# Substitutions in an antibody Fv against a MarR-type helix-turn-helix protein

The starting design was an antibody Fv set against an HTH marR-type domain-containing protein from Cytophagales. All structures and binding effects here were computed, and none should be taken as an experimental finding.

Target sequence: MTDPEFDILDELYFVTPFAALRQKTGLPAAELTQHLRSLLERGLIRSYWPDPDTELAYEESSFGALSQDCLFLASKEGLLQHNTR

Starting design: VH: QVQLVQSGAEVKKPGASVKVSCKGSGYTKTRDEMHWVRQAPGQRLEWIGEIDIGSGKTKYNQKFKGRVTLTVDISASTAYMELSSLRSEDTAVYYCARFLFKGLFILGEIWGQGTLVTVSS VL: DVVMTQSPLSLPVTPGEPASISCRSSQSLLLSKGFTFLNWYLQKPGQSPQLLIYGASNRASGVPDRFSGSGSGTDFTLKISRVEAEDVGVYYCMQDLLDPDTFGQGTKVEIK

Modelled complex:
């Protein structure tokens, strides 16, 4: 787990919109999207769209277009890895 | 919330297989988890495994290693659990349950009515 | 596997009286920031299980406020402030932090 990934997971104990996550981490949108893609692919976070109650299955082909409108939450595996670092 | 409807009771001999169906409504691209749990007579609930409805990814209790297969047919809104190489100790009521999450927690769930599988010689 | 141990295993109660059920886990169910992965279920006679409490202390939707959960780490308690006839059945604690998900032995609550 990289330092940016740790910082991202630390903010995802609750469902968090992309914009708020960008503000809290200080990451540029493109960089944040790449970290979120990596975390989603490894099953360490979950994504939601268009609202916080509708979980979105990760699709590599569509995520880039949707990412800034999504919300995110750490998975149990993501939190376990976060807590062991 | 529509109750999950499971296939009827089964009587099987040792060594056979059983496939239990679990029909819901409105499976979508939204990530949902279908869980399978069993309860032998007079025993505690025992988790068998889960399947992510959208992706088909599975996770199994290693106790059932190689004997259980979970699948889903999205177009039919039906999940399946197949248990092979049946033994008498597999006699139990088998439940499907669709877990609803808010954040990290199970917020609620919809359960099937249960399917009795009896394994006897 | 995380072992979940309930006590008592049988709990006869008089309607209107309180009831208390203990659950102990073999490993901590607490993550940082206070998140606890302990749930309580009720299985009424002849029915499927139903969720009562999630996250050690949060009531599931539609669960009466006479049910409350407490505890953290490894020691947990479910309380029913005033038992009603509809509350009979077997109560299970369950952990969903570490694979596989595991249940306690159950506590059978019945009217004496």

With each chain numbered sequentially, CDR-L1 lay across target D10, Y13, F14, L79 and N83, and CDR-L3 met target K76 and L80. Heavy L104 rested on target L73 and L79. Salt bridges joined light K33 to target D10, heavy R31 to target E55, and heavy K102 to target D53.

## 1. Light position 32

The first mutant changed S to K at light position 32, where serine had hydrogen-bonded to target Y13 and N83. The way I read the prediction, this was a gain for binding, and it became the parent sequence. Lysine kept the backbone hydrogen bond to target N83, lay against H82 and N83, and bonded to the backbone of R85. Its longer reach probably helped.

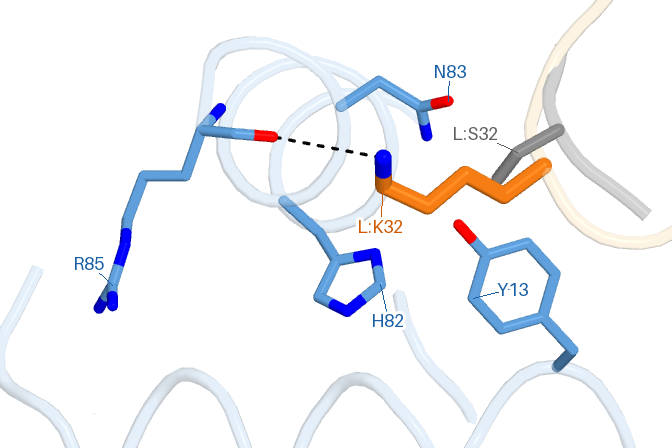
S (gray) to K (orange) at light position 32, with target Y13, H82, N83 and R85 in blue. In every panel, a dashed line is a polar contact in that particular model; a bond that most other predictions lack is treated as absent in the text.

## 2. Heavy 108 and light 35

G to L at heavy position 108 came with F to L at light position 35. The glycine had no lasting target contact, while the phenylalanine leaned on target Y13 and F14. Introduced into this binder, the pair was a predicted improvement, and both were carried forward. Light L35 retained target Y13, and heavy L108 stayed off the target. Neither substitution could be credited alone.

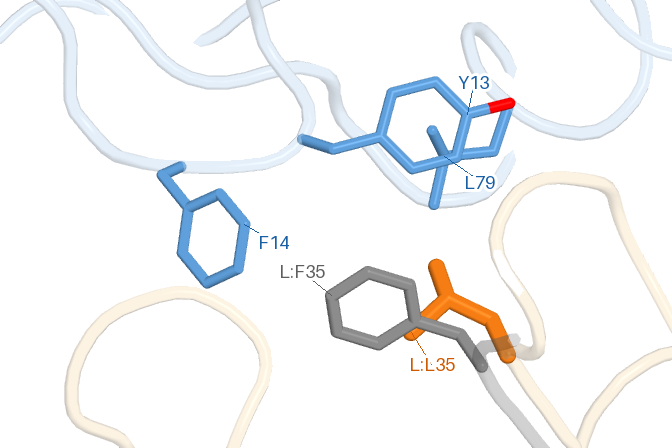
F to L at light position 35, with target Y13, F14 and L79.

## 3. Heavy 29 and light 31

Next were K to L at heavy position 29, which touched target T54 and E55, and L to I at light position 31, which sat on target L79 and N83. When these were introduced, the modelled complex was weaker. Heavy L29 kept a backbone hydrogen bond to target E55 but lost T54, while light I31 kept both partners. Either the lost packing or isoleucine's branching might have been responsible.

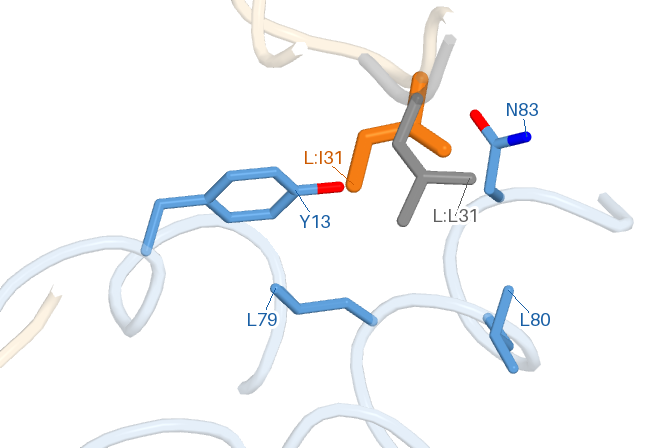
L to I at light position 31, with target Y13, L79, L80 and N83.

## 4. Heavy position 106

I to S at heavy position 106 altered a CDR-H3 residue with no stable target partner. As I saw the prediction, it was a non-event, and the parent sequence stood. Serine also found no partner, suggesting that the interface asked little of this side chain.

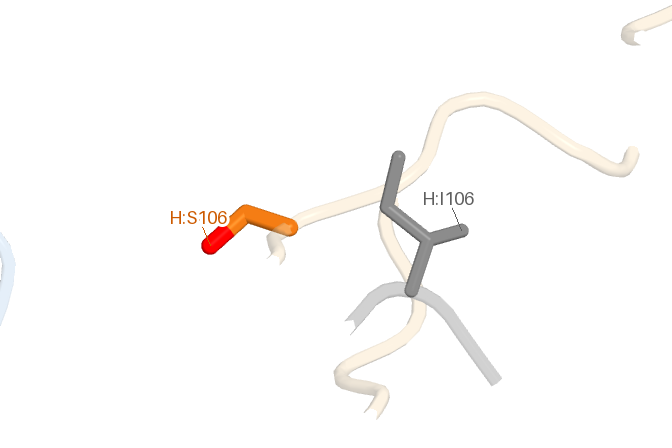
I to S at heavy position 106, with the old binder overlaid on the new pose and no target residue near enough to draw.

## 5. Light position 98

L to M at light position 98 replaced a leucine lying against target L80. In this binder it was computed to be neutral and was not kept. Methionine only grazed target L80, so close packing here seemed dispensable.

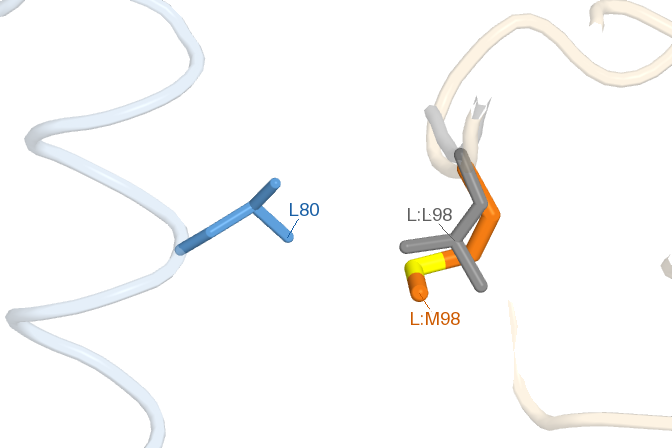
L to M at light position 98, with target L80.

## 6. Light position 96

D to G at light position 96 changed a residue whose backbone hydrogen-bonded to target K76. With glycine in place, the predicted complex was weaker. The hydrogen bond survived, so the contacts gave no clear explanation. Glycine may have loosened CDR-L3 or removed a helpful negative charge near the target lysine.

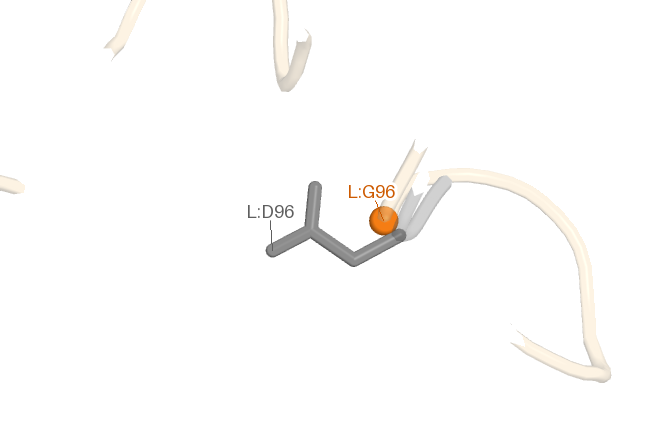
D to G at light position 96, with no target residue near enough to draw.

## 7. Light 31 and 101

This mutant combined L to D at light position 31 with D to T at light position 101. The leucine had rested on target L79 and N83, and the aspartate had brushed target K76. To my eye, the prediction showed a large loss for binding. No reliable pose emerged, though I suspected the cost of placing a charge beside hydrophobic target L79.

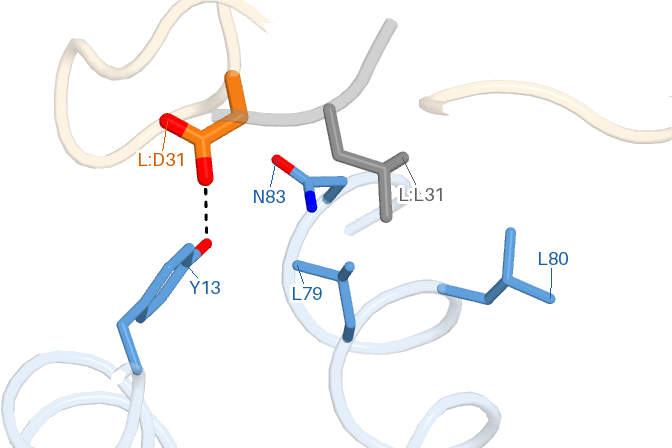
L to D at light position 31, with target Y13, L79, L80 and N83.

## 8. Heavy 52 and light 35

D to Y at heavy position 52 accompanied L to I at light position 35. The aspartate had formed a salt bridge with target R46 while sitting near the like-charged E55, and the leucine had touched target Y13. Introduced together, they were a predicted setback. Heavy Y52 lay against target R46, and light I35 still met target Y13. Losing the charge pair may have hurt, but so might the new shape at light 35.

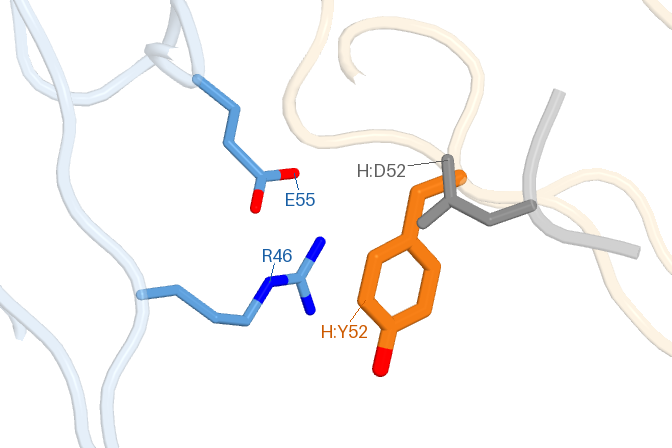
D to Y at heavy position 52, with target R46 and E55.

## 9. Light position 32

K to G at light position 32 removed the side chain spanning target Y13, H82, N83 and R85. Once it was introduced, the modelled complex was far weaker. Glycine scarcely reached target Y13 and N83, and the hydrogen bonds from this position disappeared. Lost packing and a floppier loop probably both contributed.

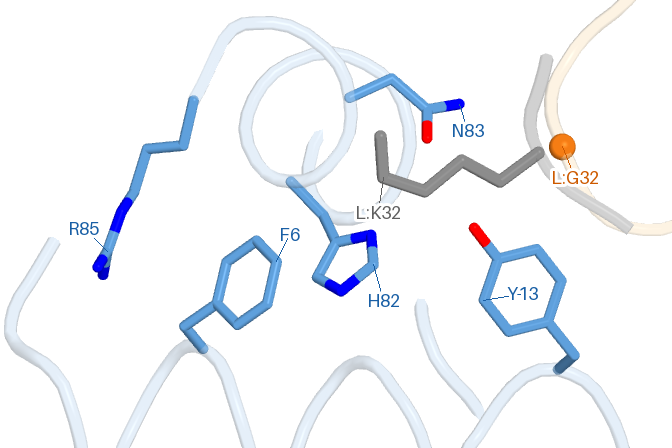
K to G at light position 32, with target F6, Y13, H82, N83 and R85.

## 10. Heavy 59 and 104

K to W at heavy position 59 was paired with L to I at heavy position 104. The lysine had been near the positive charge of target K76, and the leucine had covered target Y13, L73 and L79. I read the computed result as a loss for binding. Tryptophan found no steady partner, and isoleucine held target L73 and L79 but let go of Y13. Poorer packing may have outweighed any relief of repulsion.

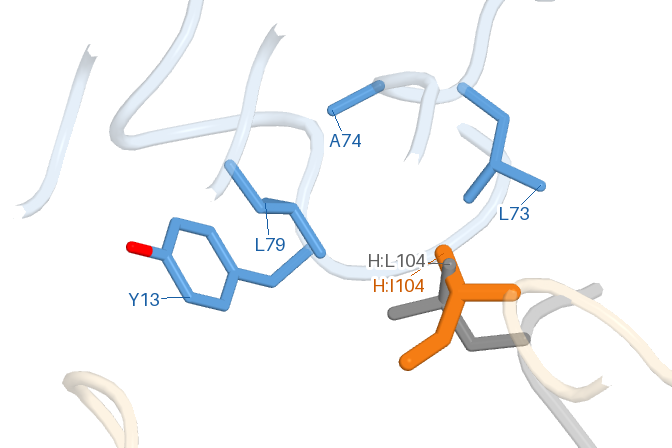
L to I at heavy position 104, with target Y13, L73, A74 and L79.

## 11. Light position 32

K to S at light position 32 restored the starting residue where lysine had reached target Y13, H82, N83 and R85. Put back into this binder, serine was a predicted setback. It touched target Y13 and hydrogen-bonded to N83 but fell short of H82 and R85, supporting the idea that reach mattered.

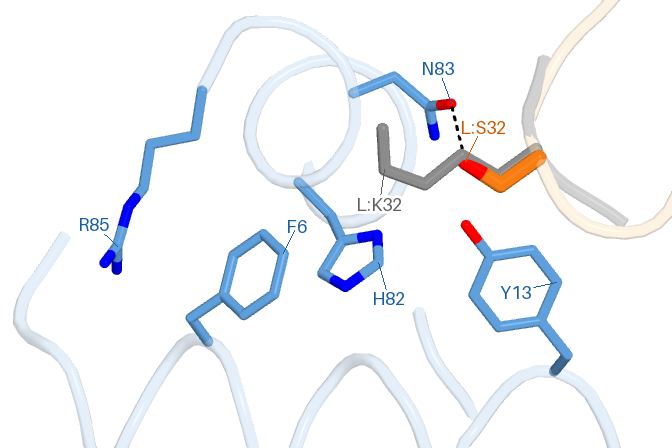
K to S at light position 32, with target F6, Y13, H82, N83 and R85.

## 12. Heavy position 53

I to L at heavy position 53 changed a CDR-H2 residue with no persistent target contact. With this substitution, the predicted complex was essentially no different, and the parent sequence stayed. Leucine made no lasting contact either, which likely explained the indifference.

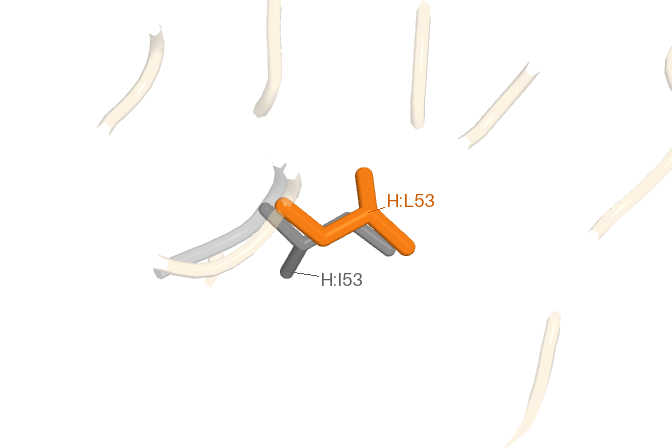
I to L at heavy position 53, with no target residue near enough to draw.

## 13. Heavy position 99

F to G at heavy position 99 removed a CDR-H3 ring that had no steady hold on the target. As I read the prediction, this was a gain, and the mutant became the parent sequence. Glycine did not engage the target either. Elsewhere, heavy R31 formed a salt bridge with target E55 and heavy F101 settled against target R46. Heavy R31 lost its packing and heavy D52 its salt bridge with that arginine, and heavy K29 left target T54. I inferred an indirect effect, perhaps a resettling of CDR-H3.

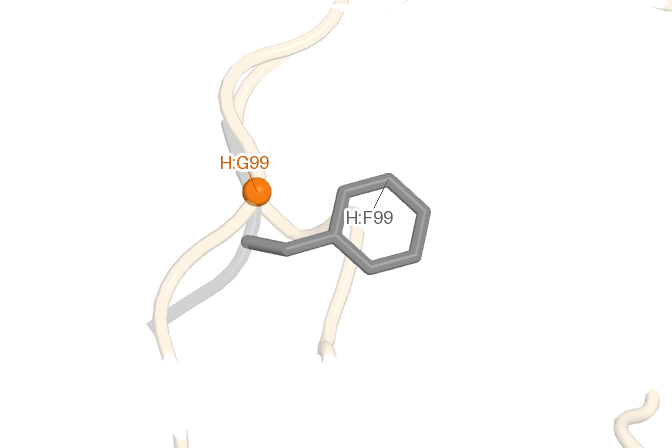
F to G at heavy position 99, with no target residue near enough to draw.

## 14. Heavy 104 and light 98

L to F at heavy position 104 came with L to M at light position 98. The heavy leucine had nestled among target Y13, L73, A74 and L79, while the light one skimmed target L80. In this binder the pair was a computed setback. Phenylalanine traded target A74 for S75, methionine lost contact, and light L31 came off target L79. Since the methionine had been neutral earlier, crowding by the ring seemed the likelier cause.

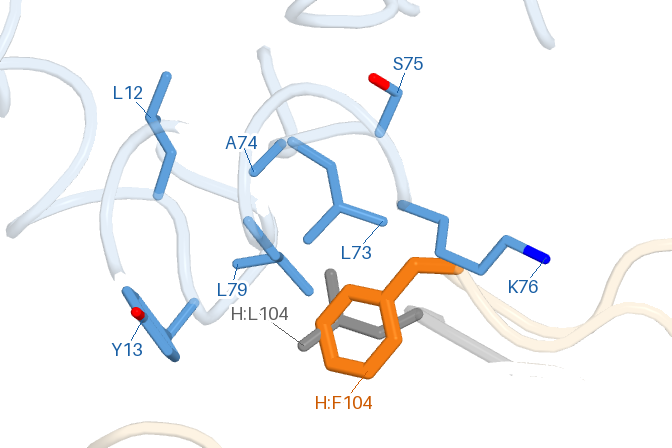
L to F at heavy position 104, with target Y13, L73, A74, S75 and L79.

## 15. Heavy position 103

G to Y at heavy position 103 put a ring where glycine had just grazed target L73. When it was introduced, the modelled complex was weaker. Tyrosine touched that leucine just as faintly, leaving the result unexplained by contacts. The loop may have needed glycine's backbone freedom.

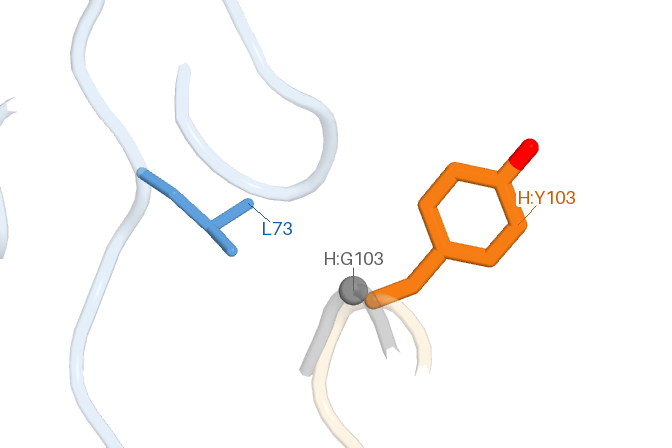
G to Y at heavy position 103, with target L73.

## 16. Light 31 and 101

L to Y at light position 31 joined D to W at light position 101. The leucine had sat on target L79 and N83, with the aspartate at the fringe of target K76. The way I saw it, this was a large predicted loss. The mutant could not be placed with confidence. The rings may have been too bulky, though their effects could not be separated.

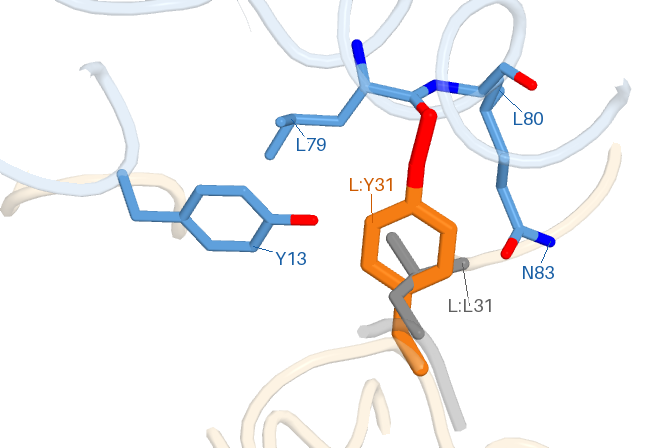
L to Y at light position 31, with target Y13, L79, L80 and N83.

## The resulting design and the target's preferences

Mutant 13 was the best overall, with a confidently modelled interface and far better predicted binding than the start. It carried S to K at light position 32, F to L at light position 35, F to G at heavy position 99 and G to L at heavy position 108.

Final design: VH: QVQLVQSGAEVKKPGASVKVSCKGSGYTKTRDEMHWVRQAPGQRLEWIGEIDIGSGKTKYNQKFKGRVTLTVDISASTAYMELSSLRSEDTAVYYCARGLFKGLFILLEIWGQGTLVTVSS VL: DVVMTQSPLSLPVTPGEPASISCRSSQSLLLKKGLTFLNWYLQKPGQSPQLLIYGASNRASGVPDRFSGSGSGTDFTLKISRVEAEDVGVYYCMQDLLDPDTFGQGTKVEIK

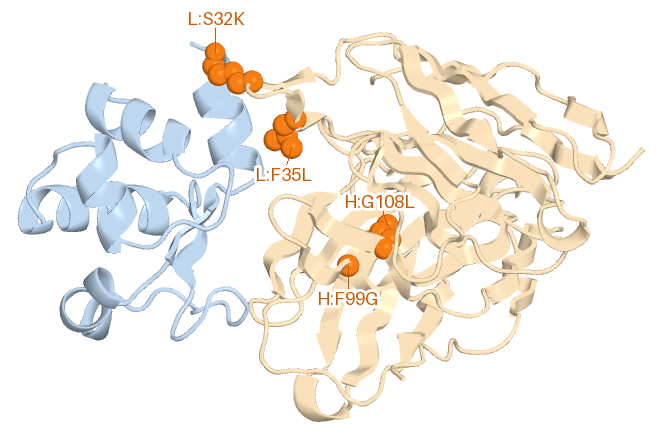
The final complex, with the target pale blue, the binder pale orange and side chains that differ from the start as orange spheres.

The predictions favored medium-sized aliphatic side chains over target Y13, L73 and L79, supplied by leucines at heavy 104, light 31 and light 35, although these were only varied in pairs. The clearest preference was at light 32, where a long lysine reaching target H82 and N83 beat serine and, by a wide margin, glycine. Around this core, the favored design set light K33 and heavy R31 against acidic target D10 and E55, heavy F101 against target R46, and light L97 against target L80.

Glycine depended on its setting, being favored over aromatics at heavy 99 and 103 but disfavored at light 32 and 96. With the caution due to paired substitutions, the predictions also argued against isoleucine in place of the core leucines, a ring at heavy 104, and charge or extra bulk at light 31.